# Reading a Minibinder Interface: Changes Against a Single-Stranded DNA-Binding Protein

The target is the single-stranded DNA-binding protein from Kurthia sibirica, possibly just one domain of it.

Target sequence: MTNFNNNAQFIGRLARQPLVKAHKPNAQGVVTSATVLLTVAVKDTHQSTQADGTKGYGSQFVSVNAFVKDNNLLNRYKTFGTGDLVRVEAHIESNTHNGTHYQNIVVDAVVPLETKDIRDTRKANRSTQEKTTVANTGGLQF

Starting minibinder, the first parent sequence: MSPVEIFFELLDKMNFIFESNDLTTEEKFERLEELIDKMEPISPSKASMLVSQYFIFKREFED

Backbone model:
Amino acid sequence: MTNFNNNAQFIGRLARQPLVKAHKPNAQGVVTSATVLLTVAVKDTHQSTQADGTKGYGSQFVSVNAFVKDNNLLNRYKTFGTGDLVRVEAHIESNTHNGTHYQNIVVDAVVPLETKDIRDTRKANRSTQEKTTVANTGGLQF
Amino acid sequence: MSPVEIFFELLDKMNFIFESNDLTTEEKFERLEELIDKMEPISPSKASMLVSQYFIFKREFED
Repeated sequence: MTNFNNNAQFIGRLARQPLVKAHKPNAQGVVTSATVLLTVAVKDTHQSTQADGTKGYGSQFVSVNAFVKDNNLLNRYKTFGTGDLVRVEAHIESNTHNGTHYQNIVVDAVVPLETKDIRDTRKANRSTQEKTTVANTGGLQF
Repeated sequence: MSPVEIFFELLDKMNFIFESNDLTTEEKFERLEELIDKMEPISPSKASMLVSQYFIFKREFED
């Protein structure tokens, strides 16, 4: 159930492919849960001067984590890739002990904002660009 | 011990293991995984925070 008093969302592009770590298997050797880590590049609303002297928009990198108990959902996370546009729905968990504070952005949902075809094309173009760059090490790249 | 107290205790142990001069890289990460496994039945969301720290440590070895 959504707690409307503690609800956050972020829209941006994934900075990298989600990291997945399976938790310990059950007694039958079956993995029943995993943690998924996402980093979302959320574009700034102001311009700044870049290293090459031009104006551009920087980003805030928002790290979020999800605990996943559903294999279909986990497989869906595994289909995400660098540059995919998503909306993350989350809530804040605060942990405080002896003056130490950790806040955690806990994922409730990640909604892809592009079709799978667009995401698959982006992944395919990245692989082709990487292959061309490696194959043409001594050549000019446009 | 409360879940928050256990979380910070396990996080301190993770830091201590990572800084150890007596363990190989492989042994360090095996021990870190054991700590994450201890946290999971107590609080899944806090276990995920320990996984986040686990990957921070992994990136430091990849430099």

No laboratory affinity measurements support what follows: the structures and the binding outcomes alike are computed predictions.

## 1. Glu40Ser and Ser45Tyr

Two binder residues change together. Glu40, on helix 2, lies against the target's His23 and Phe67 and hydrogen-bonds to its Ser33. Ser45, at the start of helix 3, hydrogen-bonds to the target's Glu93 and touches Val106. What effect on binding should we expect from this double mutant?

Prediction: binding is expected to diminish, and by a large margin, so the parent sequence stays. The model settles on no trustworthy arrangement for the mutant, which leaves no new contacts to read. One plausible reason is that serine is too short to replace Glu40's contacts, while tyrosine brings a lot of bulk to position 45. The pair can't be separated here.

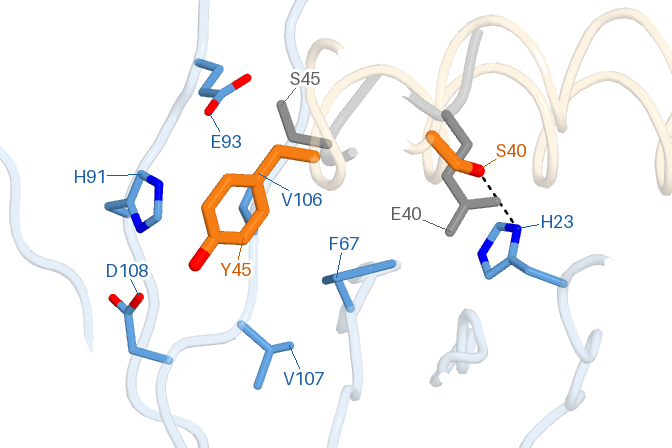
Close-up of Glu40Ser and Ser45Tyr, with the old side chains in gray, the new ones in orange and target residues including His23, Phe67 and Glu93 in blue. Here and below, any dashes link polar atoms that lie close in one sampled model; the text follows the consensus of the predictions, so the two can differ.

## 2. Ser45Arg

The same helix 3 position changes again, this time alone. In the parent sequence, Ser45 hydrogen-bonds to the target's Glu93 and touches Val106. Would the arginine mutant be preferred over the parent for engaging the target?

Prediction: yes, the mutant is predicted to bind better, and it becomes the new parent sequence. Arg45 forms a salt bridge with the target's Glu93 and lies against Phe67. Nearby, the binder's Lys46 gives up its own salt bridge with Glu93, and Glu40 exchanges its contacts with Ser33 and Phe67 for a hydrogen bond to His23. The likely reason is charge: a long, positive side chain suits a spot facing a negative target residue.

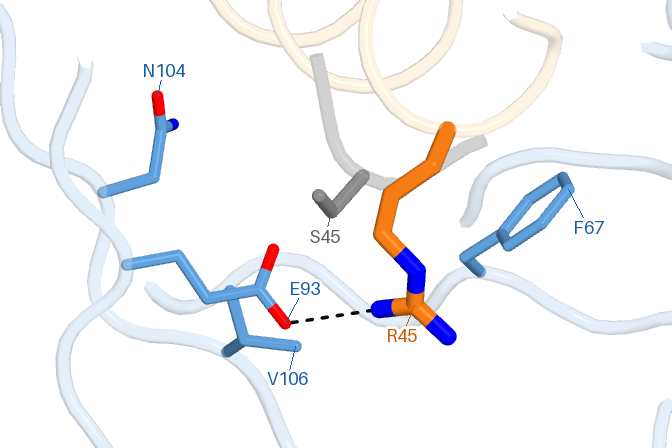
Close-up of Ser45Arg, with the target's Phe67, Glu93, Asn104 and Val106.

## 3. Phe8Ile and Met49His

Phe8, on binder helix 1, sits among the target's Asn95, Thr96, His97, Thr100, His101 and Tyr102. Met49, on helix 3, rests against the target's Glu93 and Asn104. Both change. How would you characterise the binding of this mutant?

Prediction: improved binding, as modelled, so both changes are carried forward. Ile8 keeps only Asn95, His97 and Thr100, a smaller set than phenylalanine had. His49 still touches Glu93 and Asn104 and now hydrogen-bonds to Asn65 and Glu93. The gain may come from the polar histidine suiting these polar neighbours better than methionine does, but the pair was tried only together.

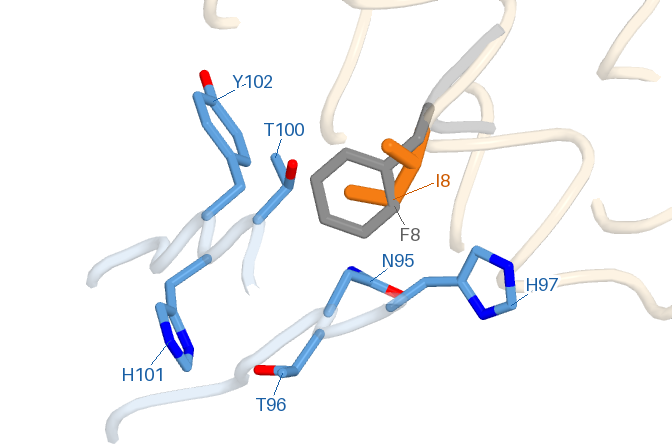
Close-up of Phe8Ile, with target residues Asn95, Thr96, His97, Thr100, His101 and Tyr102.

## 4. Arg45His and Ala47Ile

Arg45 now holds its salt bridge with the target's Glu93 and its contact with Phe67. Ala47, two residues along helix 3, only grazes the target's His23. With histidine at 45 and isoleucine at 47, does the binder hold the target more or less avidly?

Prediction: much less avidly, it seems, and the parent sequence is kept. No reliable pose emerges, so the contacts can't explain the drop. Histidine is shorter than arginine and less dependably charged, which could weaken the pairing with Glu93. The extra bulk of Ile47 may matter too.

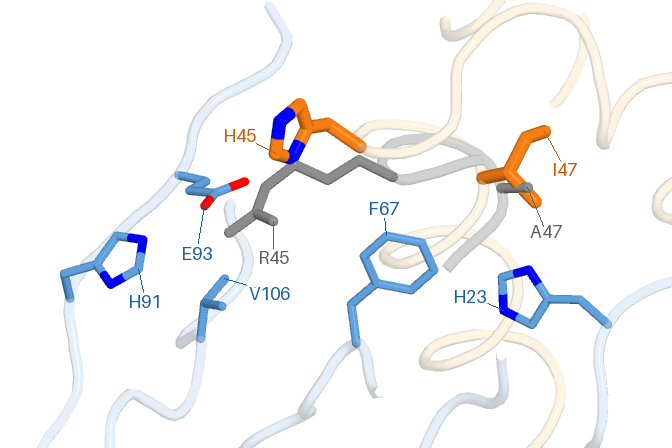
Close-up of Arg45His and Ala47Ile, laid onto the earlier design's pose, with the target's His23, Phe67, His91, Glu93 and Val106.

## 5. Ile8Phe and Phe55Leu

Position 8 returns to phenylalanine from the parent's isoleucine, which touches the target's Asn95, His97 and Thr100. Phe55, near the end of helix 3, lies against the target's Leu19, Val20, Lys21 and Leu37, and becomes leucine. Is this mutant expected to have a higher affinity for the target?

Prediction: yes, an increase is expected, and the mutant becomes the parent sequence. Phe8 again reaches Thr96, His101 and Tyr102 as well as the three residues isoleucine touched. Leu55 keeps all of Phe55's contacts and adds Thr35. Some contacts elsewhere disappear, including that of the binder's Arg45 with Phe67. A broad aromatic ring at 8 and a compact greasy side chain at 55 both look suitable, though their shares of the gain are unknown.

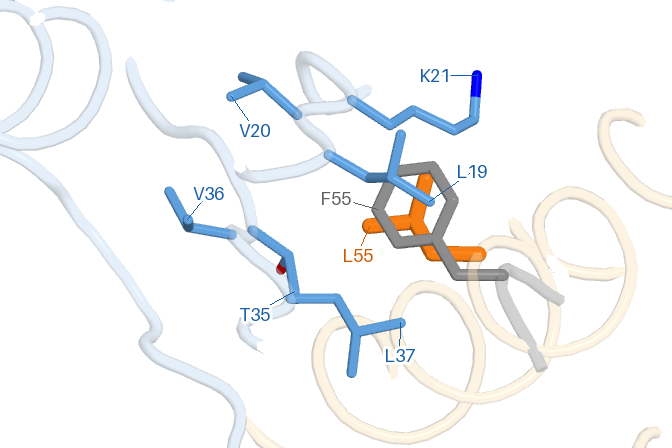
Close-up of Phe55Leu, with target residues Leu19, Val20, Lys21, Thr35, Val36 and Leu37.

## 6. Leu55Gln and Arg59Phe

Leu55 touches the target's Leu19, Val20, Lys21, Thr35 and Leu37. One helical turn on, the binder's Arg59 hydrogen-bonds to the target's Thr39 and Ser63 and lies against Leu19 and Arg16, despite sharing a positive charge with the latter. Do glutamine at 55 and phenylalanine at 59 compromise binding?

Prediction: yes, binding is badly compromised in the model, and the parent sequence stays. There is no dependable pose to inspect. Glutamine puts a polar group where the target is largely greasy, and phenylalanine can't make arginine's side-chain hydrogen bonds. Either loss could contribute.

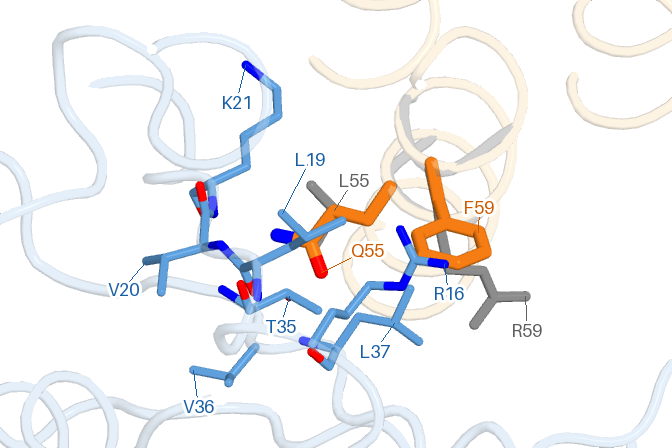
Close-up of Leu55Gln and Arg59Phe, laid onto the earlier design's pose, with the target's Arg16, Leu19, Lys21 and Leu37 among those drawn.

## 7. Glu33Ile and Glu62Leu

On helix 2, the binder's Glu33 forms a salt bridge with the target's Lys21. Glu62, near the binder's C-terminal end, has only a marginal contact with the target's Leu19. Both become greasy. What is the expected effect on binding?

Prediction: no real effect is expected, and the parent sequence is kept. Ile33 loses the salt bridge and hardly meets Lys21, while Leu62 settles against Leu19. A lost charge pair and a gained greasy contact may offset each other, but the double change can't confirm it.

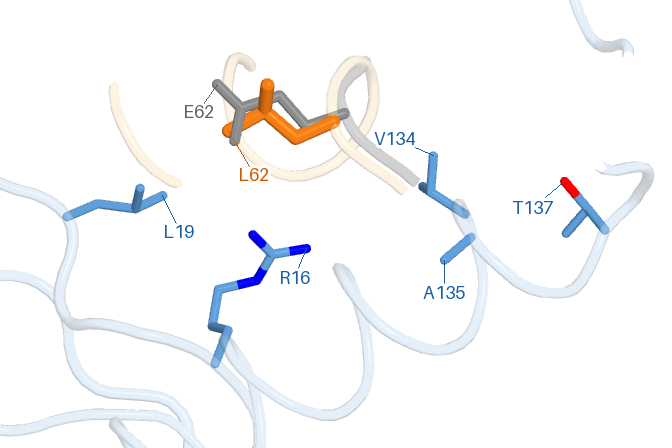
Close-up of Glu62Leu, with the target's Arg16, Leu19, Val134, Ala135 and Thr137.

## 8. Ser52Gln and Leu55Glu

Ser52, on helix 3, hydrogen-bonds to the target's Asn65. Leu55 occupies the patch formed by the target's Leu19, Val20, Lys21, Thr35 and Leu37. Would a mutant with glutamine at 52 and glutamate at 55 be preferred over the parent?

Prediction: no, the parent sequence is predicted to bind far better, and it remains. Gln52 actually gains contacts, touching Leu37 and Ser63 and hydrogen-bonding to Asn65 and to the backbone of Ser63. Glu55 keeps only Leu19 and Leu37. The likely problem is a negative charge placed against greasy target residues, which the additions at 52 don't make up for.

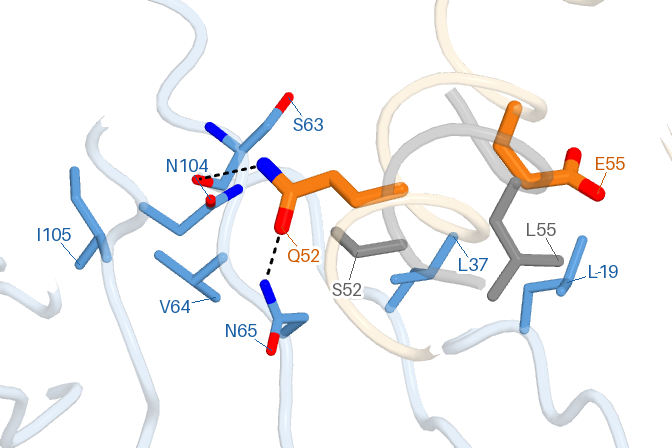
Close-up of Ser52Gln and Leu55Glu, with target residues including Leu19, Leu37, Ser63 and Asn65.

## 9. Ala47Gly and Val51Ile

Ala47 has a marginal contact with the target's His23. Val51, a turn further along helix 3, touches the target's Lys21, His23 and Thr35. One side chain shrinks and the other grows slightly. How does the mutant's binding compare?

Prediction: unchanged binding, as far as the model can tell, so the parent sequence stays. Ile51 meets the same three target residues as valine, and Gly47 still only skims His23. Valine and isoleucine are similar in shape and greasiness, which fits the flat result.

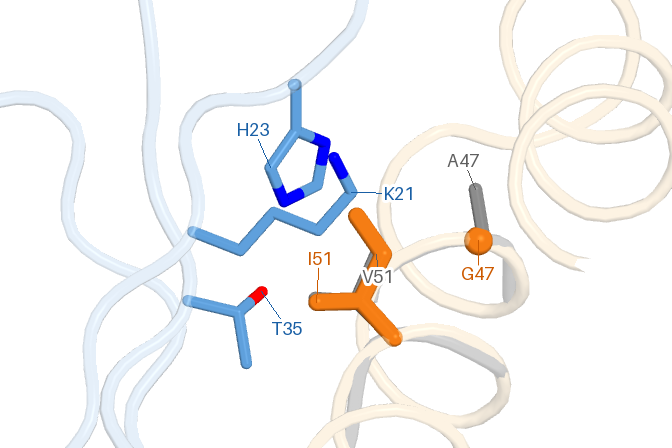
Close-up of Ala47Gly and Val51Ile, with the target's Lys21, His23 and Thr35.

## 10. Phe8Tyr and Val51Gln

Phe8 sits among the target's Asn95, Thr96, His97, Thr100, His101 and Tyr102. Val51 touches Lys21, His23 and Thr35. Tyrosine adds a hydroxyl group at 8, and glutamine a longer polar chain at 51. Does the binder now hold on more or less avidly?

Prediction: far less avidly, it seems, and the parent sequence is retained. The model offers no credible pose. Both changes add polarity to side chains that make greasy contacts, a possible cause, but the result doesn't show which one matters more.

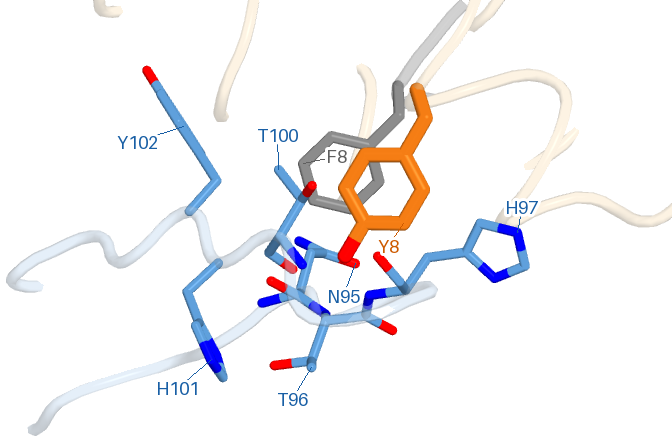
Close-up of Phe8Tyr, laid onto the earlier design's pose, with target residues Asn95, Thr96, His97, Thr100, His101 and Tyr102.

## 11. Glu40Asp

On helix 2, Glu40 now touches the target's His23 and hydrogen-bonds to it. Aspartate carries the same charge on a side chain one carbon shorter. Is this single change expected to increase affinity?

Prediction: no change in affinity is expected, and the parent sequence is kept. Asp40 retains both the hydrogen bond and the contact with His23. Keeping the acidic group appears to be enough here, even on a shorter side chain.

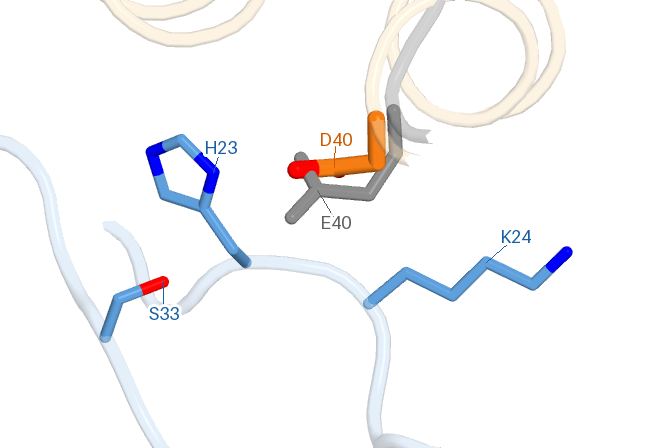
Close-up of Glu40Asp, with the target's His23, Lys24 and Ser33.

## 12. Glu40Asp and Glu62Ala

The same helix 2 change returns with a partner. Glu40 hydrogen-bonds to the target's His23, while Glu62 only brushes the target's Leu19. Does trimming both side chains compromise binding?

Prediction: no, binding looks intact in the model, though no better, so the parent sequence remains. Asp40 again keeps its hydrogen bond to His23, and Ala62 makes a marginal contact with Arg16 instead of Leu19. Glu62 had little contact to lose, which probably explains why removing most of its side chain costs so little.

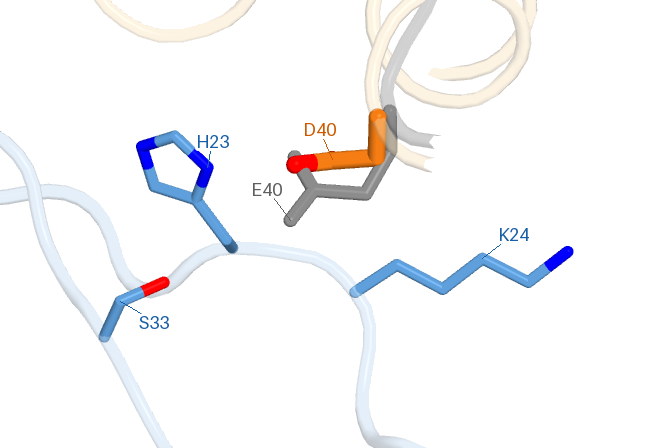
Close-up of Glu40Asp in the mutant that also carries Glu62Ala, with the target's His23, Lys24 and Ser33.

## 13. Phe8Leu and Glu62Asp

Phe8 still has its six target neighbours, from Asn95 to Tyr102. Glu62 still has its slight contact with Leu19. Leucine at 8 is greasy but not aromatic, and aspartate at 62 is a shorter acid. What effect on binding is expected?

Prediction: binding is expected to diminish, plainly though not drastically, and the parent sequence stays. Leu8 keeps Asn95, His97 and Tyr102 but loses the other three. The binder's Phe7 also loses Asn95 and Tyr102, while Glu9 and Asp12 gain hydrogen bonds to His97 and Tyr102. Asp62 has no lasting contact. The smaller, non-aromatic side chain at 8 probably fills this site less well.

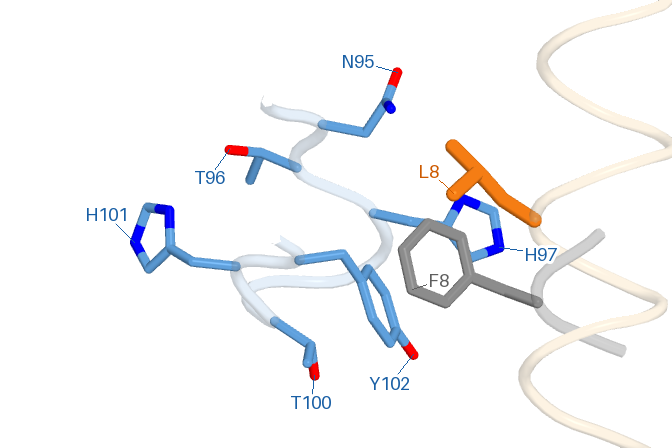
Close-up of Phe8Leu, with target residues Asn95, Thr96, His97, Thr100, His101 and Tyr102.

## 14. Glu5Asn

Glu5, on helix 1, touches the target's His97 and hydrogen-bonds to it. Asparagine is shorter and uncharged but still polar. Would this mutant be preferred over the parent?

Prediction: no; neither is predicted to bind better, and the parent sequence is kept. Asn5 makes the same contact and the same hydrogen bond with His97. It seems that a polar side chain can serve here without a negative charge.

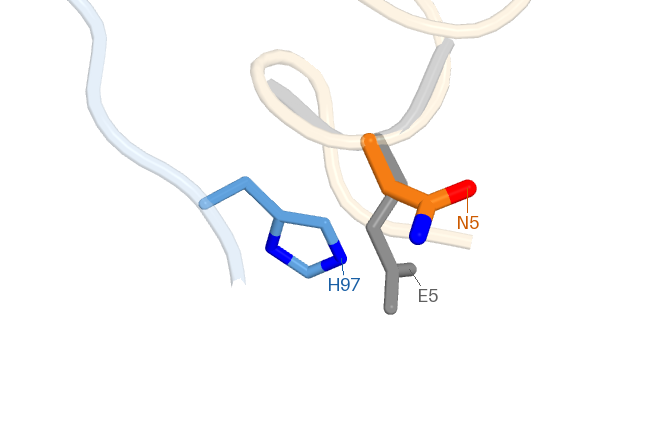
Close-up of Glu5Asn, with the target's His97.

## 15. Ser48Lys and His49Thr

These helix 3 neighbours both face the target. Ser48 hydrogen-bonds to the target's Thr35 and touches Phe67. His49 hydrogen-bonds to Asn65, Glu93 and Asn104. How would you characterise binding once they become lysine and threonine?

Prediction: severely impaired binding, according to the model, so the parent sequence stays. No pose is firm enough to interpret. Threonine is smaller than histidine and may not span its three polar partners, while lysine brings a long charged chain next to Phe67. The two effects remain tangled.

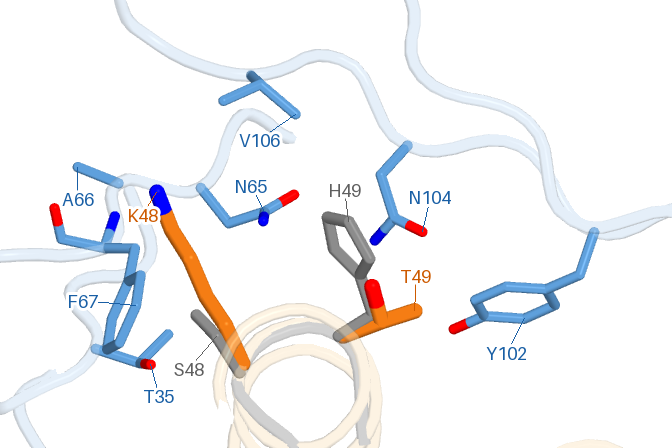
Close-up of Ser48Lys and His49Thr, laid onto the earlier design's pose, with target residues including Thr35, Asn65, Phe67 and Asn104.

## 16. Ile36Trp and Glu62Tyr

Ile36, on helix 2, sits at the edge of the interface and just reaches the target's Lys21. Glu62 has its usual slight contact with Leu19. Both become large aromatics. Is the target now held more or less avidly?

Prediction: much less avidly, it seems, and the parent sequence is retained. Trp36 does gain contacts with Lys21 and His23, but Tyr62 finds no stable partner. On helix 1, Glu5 and Phe7 lose their contacts with His97 and Tyr102, and Phe8 loses Thr96. The added bulk may disturb how the binder sits, so local gains don't help overall.

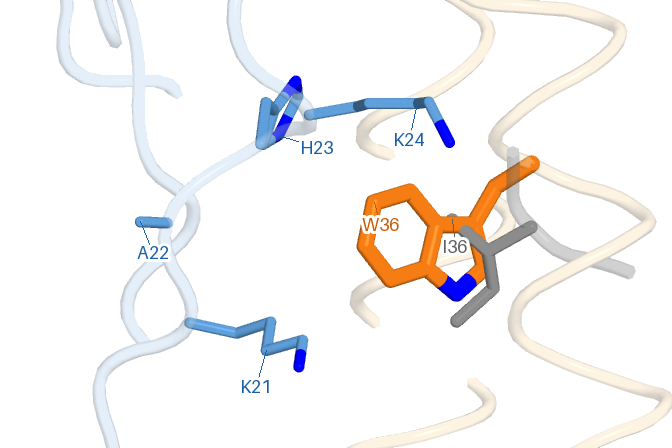
Close-up of Ile36Trp, with the target's Lys21, Ala22, His23 and Lys24.

## 17. Ile36Asn and Val51Ala

Ile36 just reaches the target's Lys21, and Val51 touches Lys21, His23 and Thr35. Asparagine makes position 36 polar, and alanine makes 51 smaller. Is affinity expected to increase?

Prediction: no; a large decrease is expected, and the parent sequence stays. Ala51 keeps only Thr35, while Asn36 merely skims Lys21 and His23. Losing greasy surface at 51 could contribute, but these modest contact changes don't fully explain so large a drop.

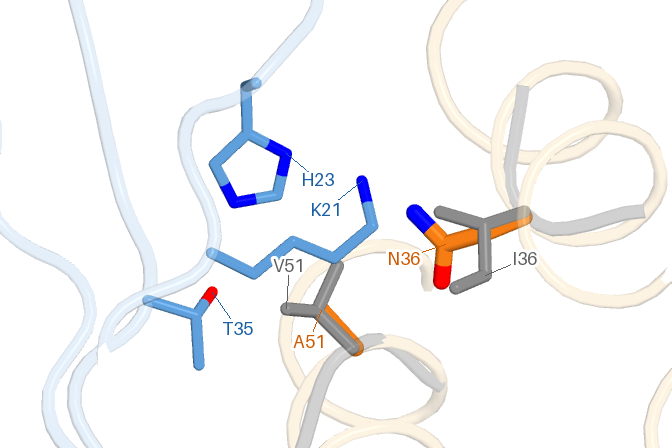
Close-up of Ile36Asn and Val51Ala, with the target's Lys21, His23 and Thr35.

## 18. Glu5Arg and Ile56Val

Glu5 hydrogen-bonds to the target's His97, and Ile56, on helix 3, touches the target's Leu37. Arginine reverses the charge at 5, and valine trims 56 slightly. Does this compromise binding?

Prediction: no, binding is expected to stay intact, without improving, so the parent sequence is kept. Arg5 still touches His97 but loses the hydrogen bond, and Val56 keeps its contact with Leu37. The similar greasy character of valine and isoleucine fits the result at 56, and the charge at 5 doesn't appear critical.

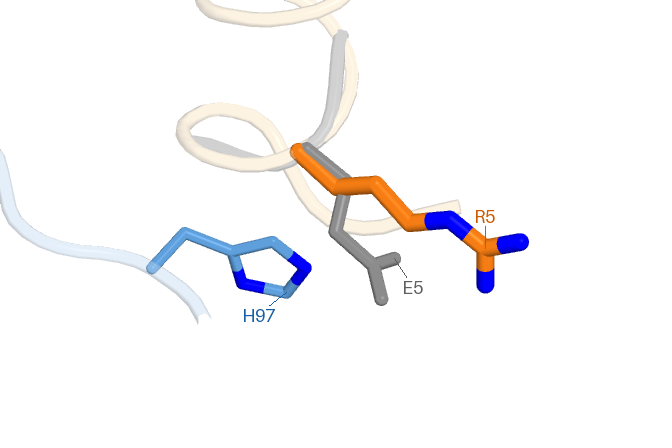
Close-up of Glu5Arg, with the target's His97.

## 19. Ser48Phe and Arg59Met

Ser48 hydrogen-bonds to the target's Thr35 and touches Phe67. Arg59 hydrogen-bonds to Thr39 and Ser63 and lies near the like-charged Arg16. Phenylalanine and methionine replace these hydrogen bonds with greasy surface. What is the expected effect?

Prediction: no clear effect on binding is expected, and the parent sequence remains. Phe48 spreads over Thr35, Asn65, Ala66, Phe67 and Val106, while Met59 touches Arg16 and Leu37. His49 loses its hydrogen bond to Asn65. New greasy contacts may be paying for lost polar ones.

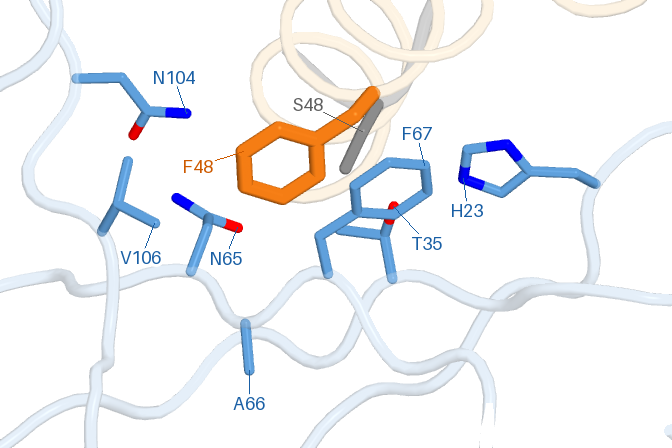
Close-up of Ser48Phe, with target residues including Thr35, Asn65, Ala66, Phe67 and Val106.

## The best design overall

The best design is the mutant from the fifth trial. It differs from the starting minibinder by Ser45Arg, Met49His and Phe55Leu, with Phe8 restored, and is predicted to bind far better than the start.

Final sequence: MSPVEIFFELLDKMNFIFESNDLTTEEKFERLEELIDKMEPISPRKASHLVSQYLIFKREFED

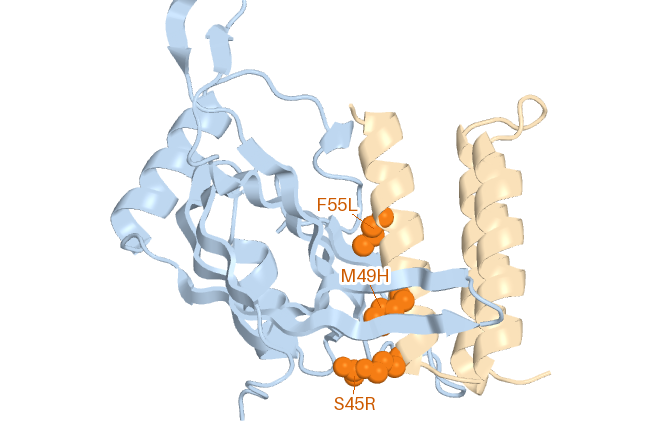
The whole final complex, target in pale blue and binder in pale orange, with the side chains that differ from the start shown as orange spheres.

## What this target wants from a binder

The predictions favor an aromatic, greasy side chain at binder position 8, among the target's Asn95, His97 and Tyr102. Phenylalanine serves best in the final setting; leucine and tyrosine both appear in weaker mutants, each alongside another change.

Position 45 favors arginine, facing the target's Glu93. This is the clearest lesson, because Ser45Arg was tried alone. Next to it, histidine at 49 suits the polar group of Asn65, Glu93 and Asn104, though it arrived with a second change.

Position 55 wants a greasy side chain against the target's Leu19, Val20 and Leu37. Leucine is in the best design, and both mutants with a polar or charged residue there fare far worse, again with partners. Position 51 seems to want a branched greasy residue: isoleucine is tolerated, while alanine and glutamine appear only in failing pairs.

Other positions are more forgiving. At 40, aspartate can replace glutamate and keep the bond to His23. At 5, asparagine works as well as glutamate. Position 62 tolerates leucine or alanine in the pairs tried.

The predictions advise against putting polar or charged groups into the greasy patch under position 55, giving up arginine at 45, or altering Ile36 casually: both mutants changed there do far worse, although neither isolates it. A new contact is not enough by itself, since several mutants gain contacts and are still predicted to bind less well.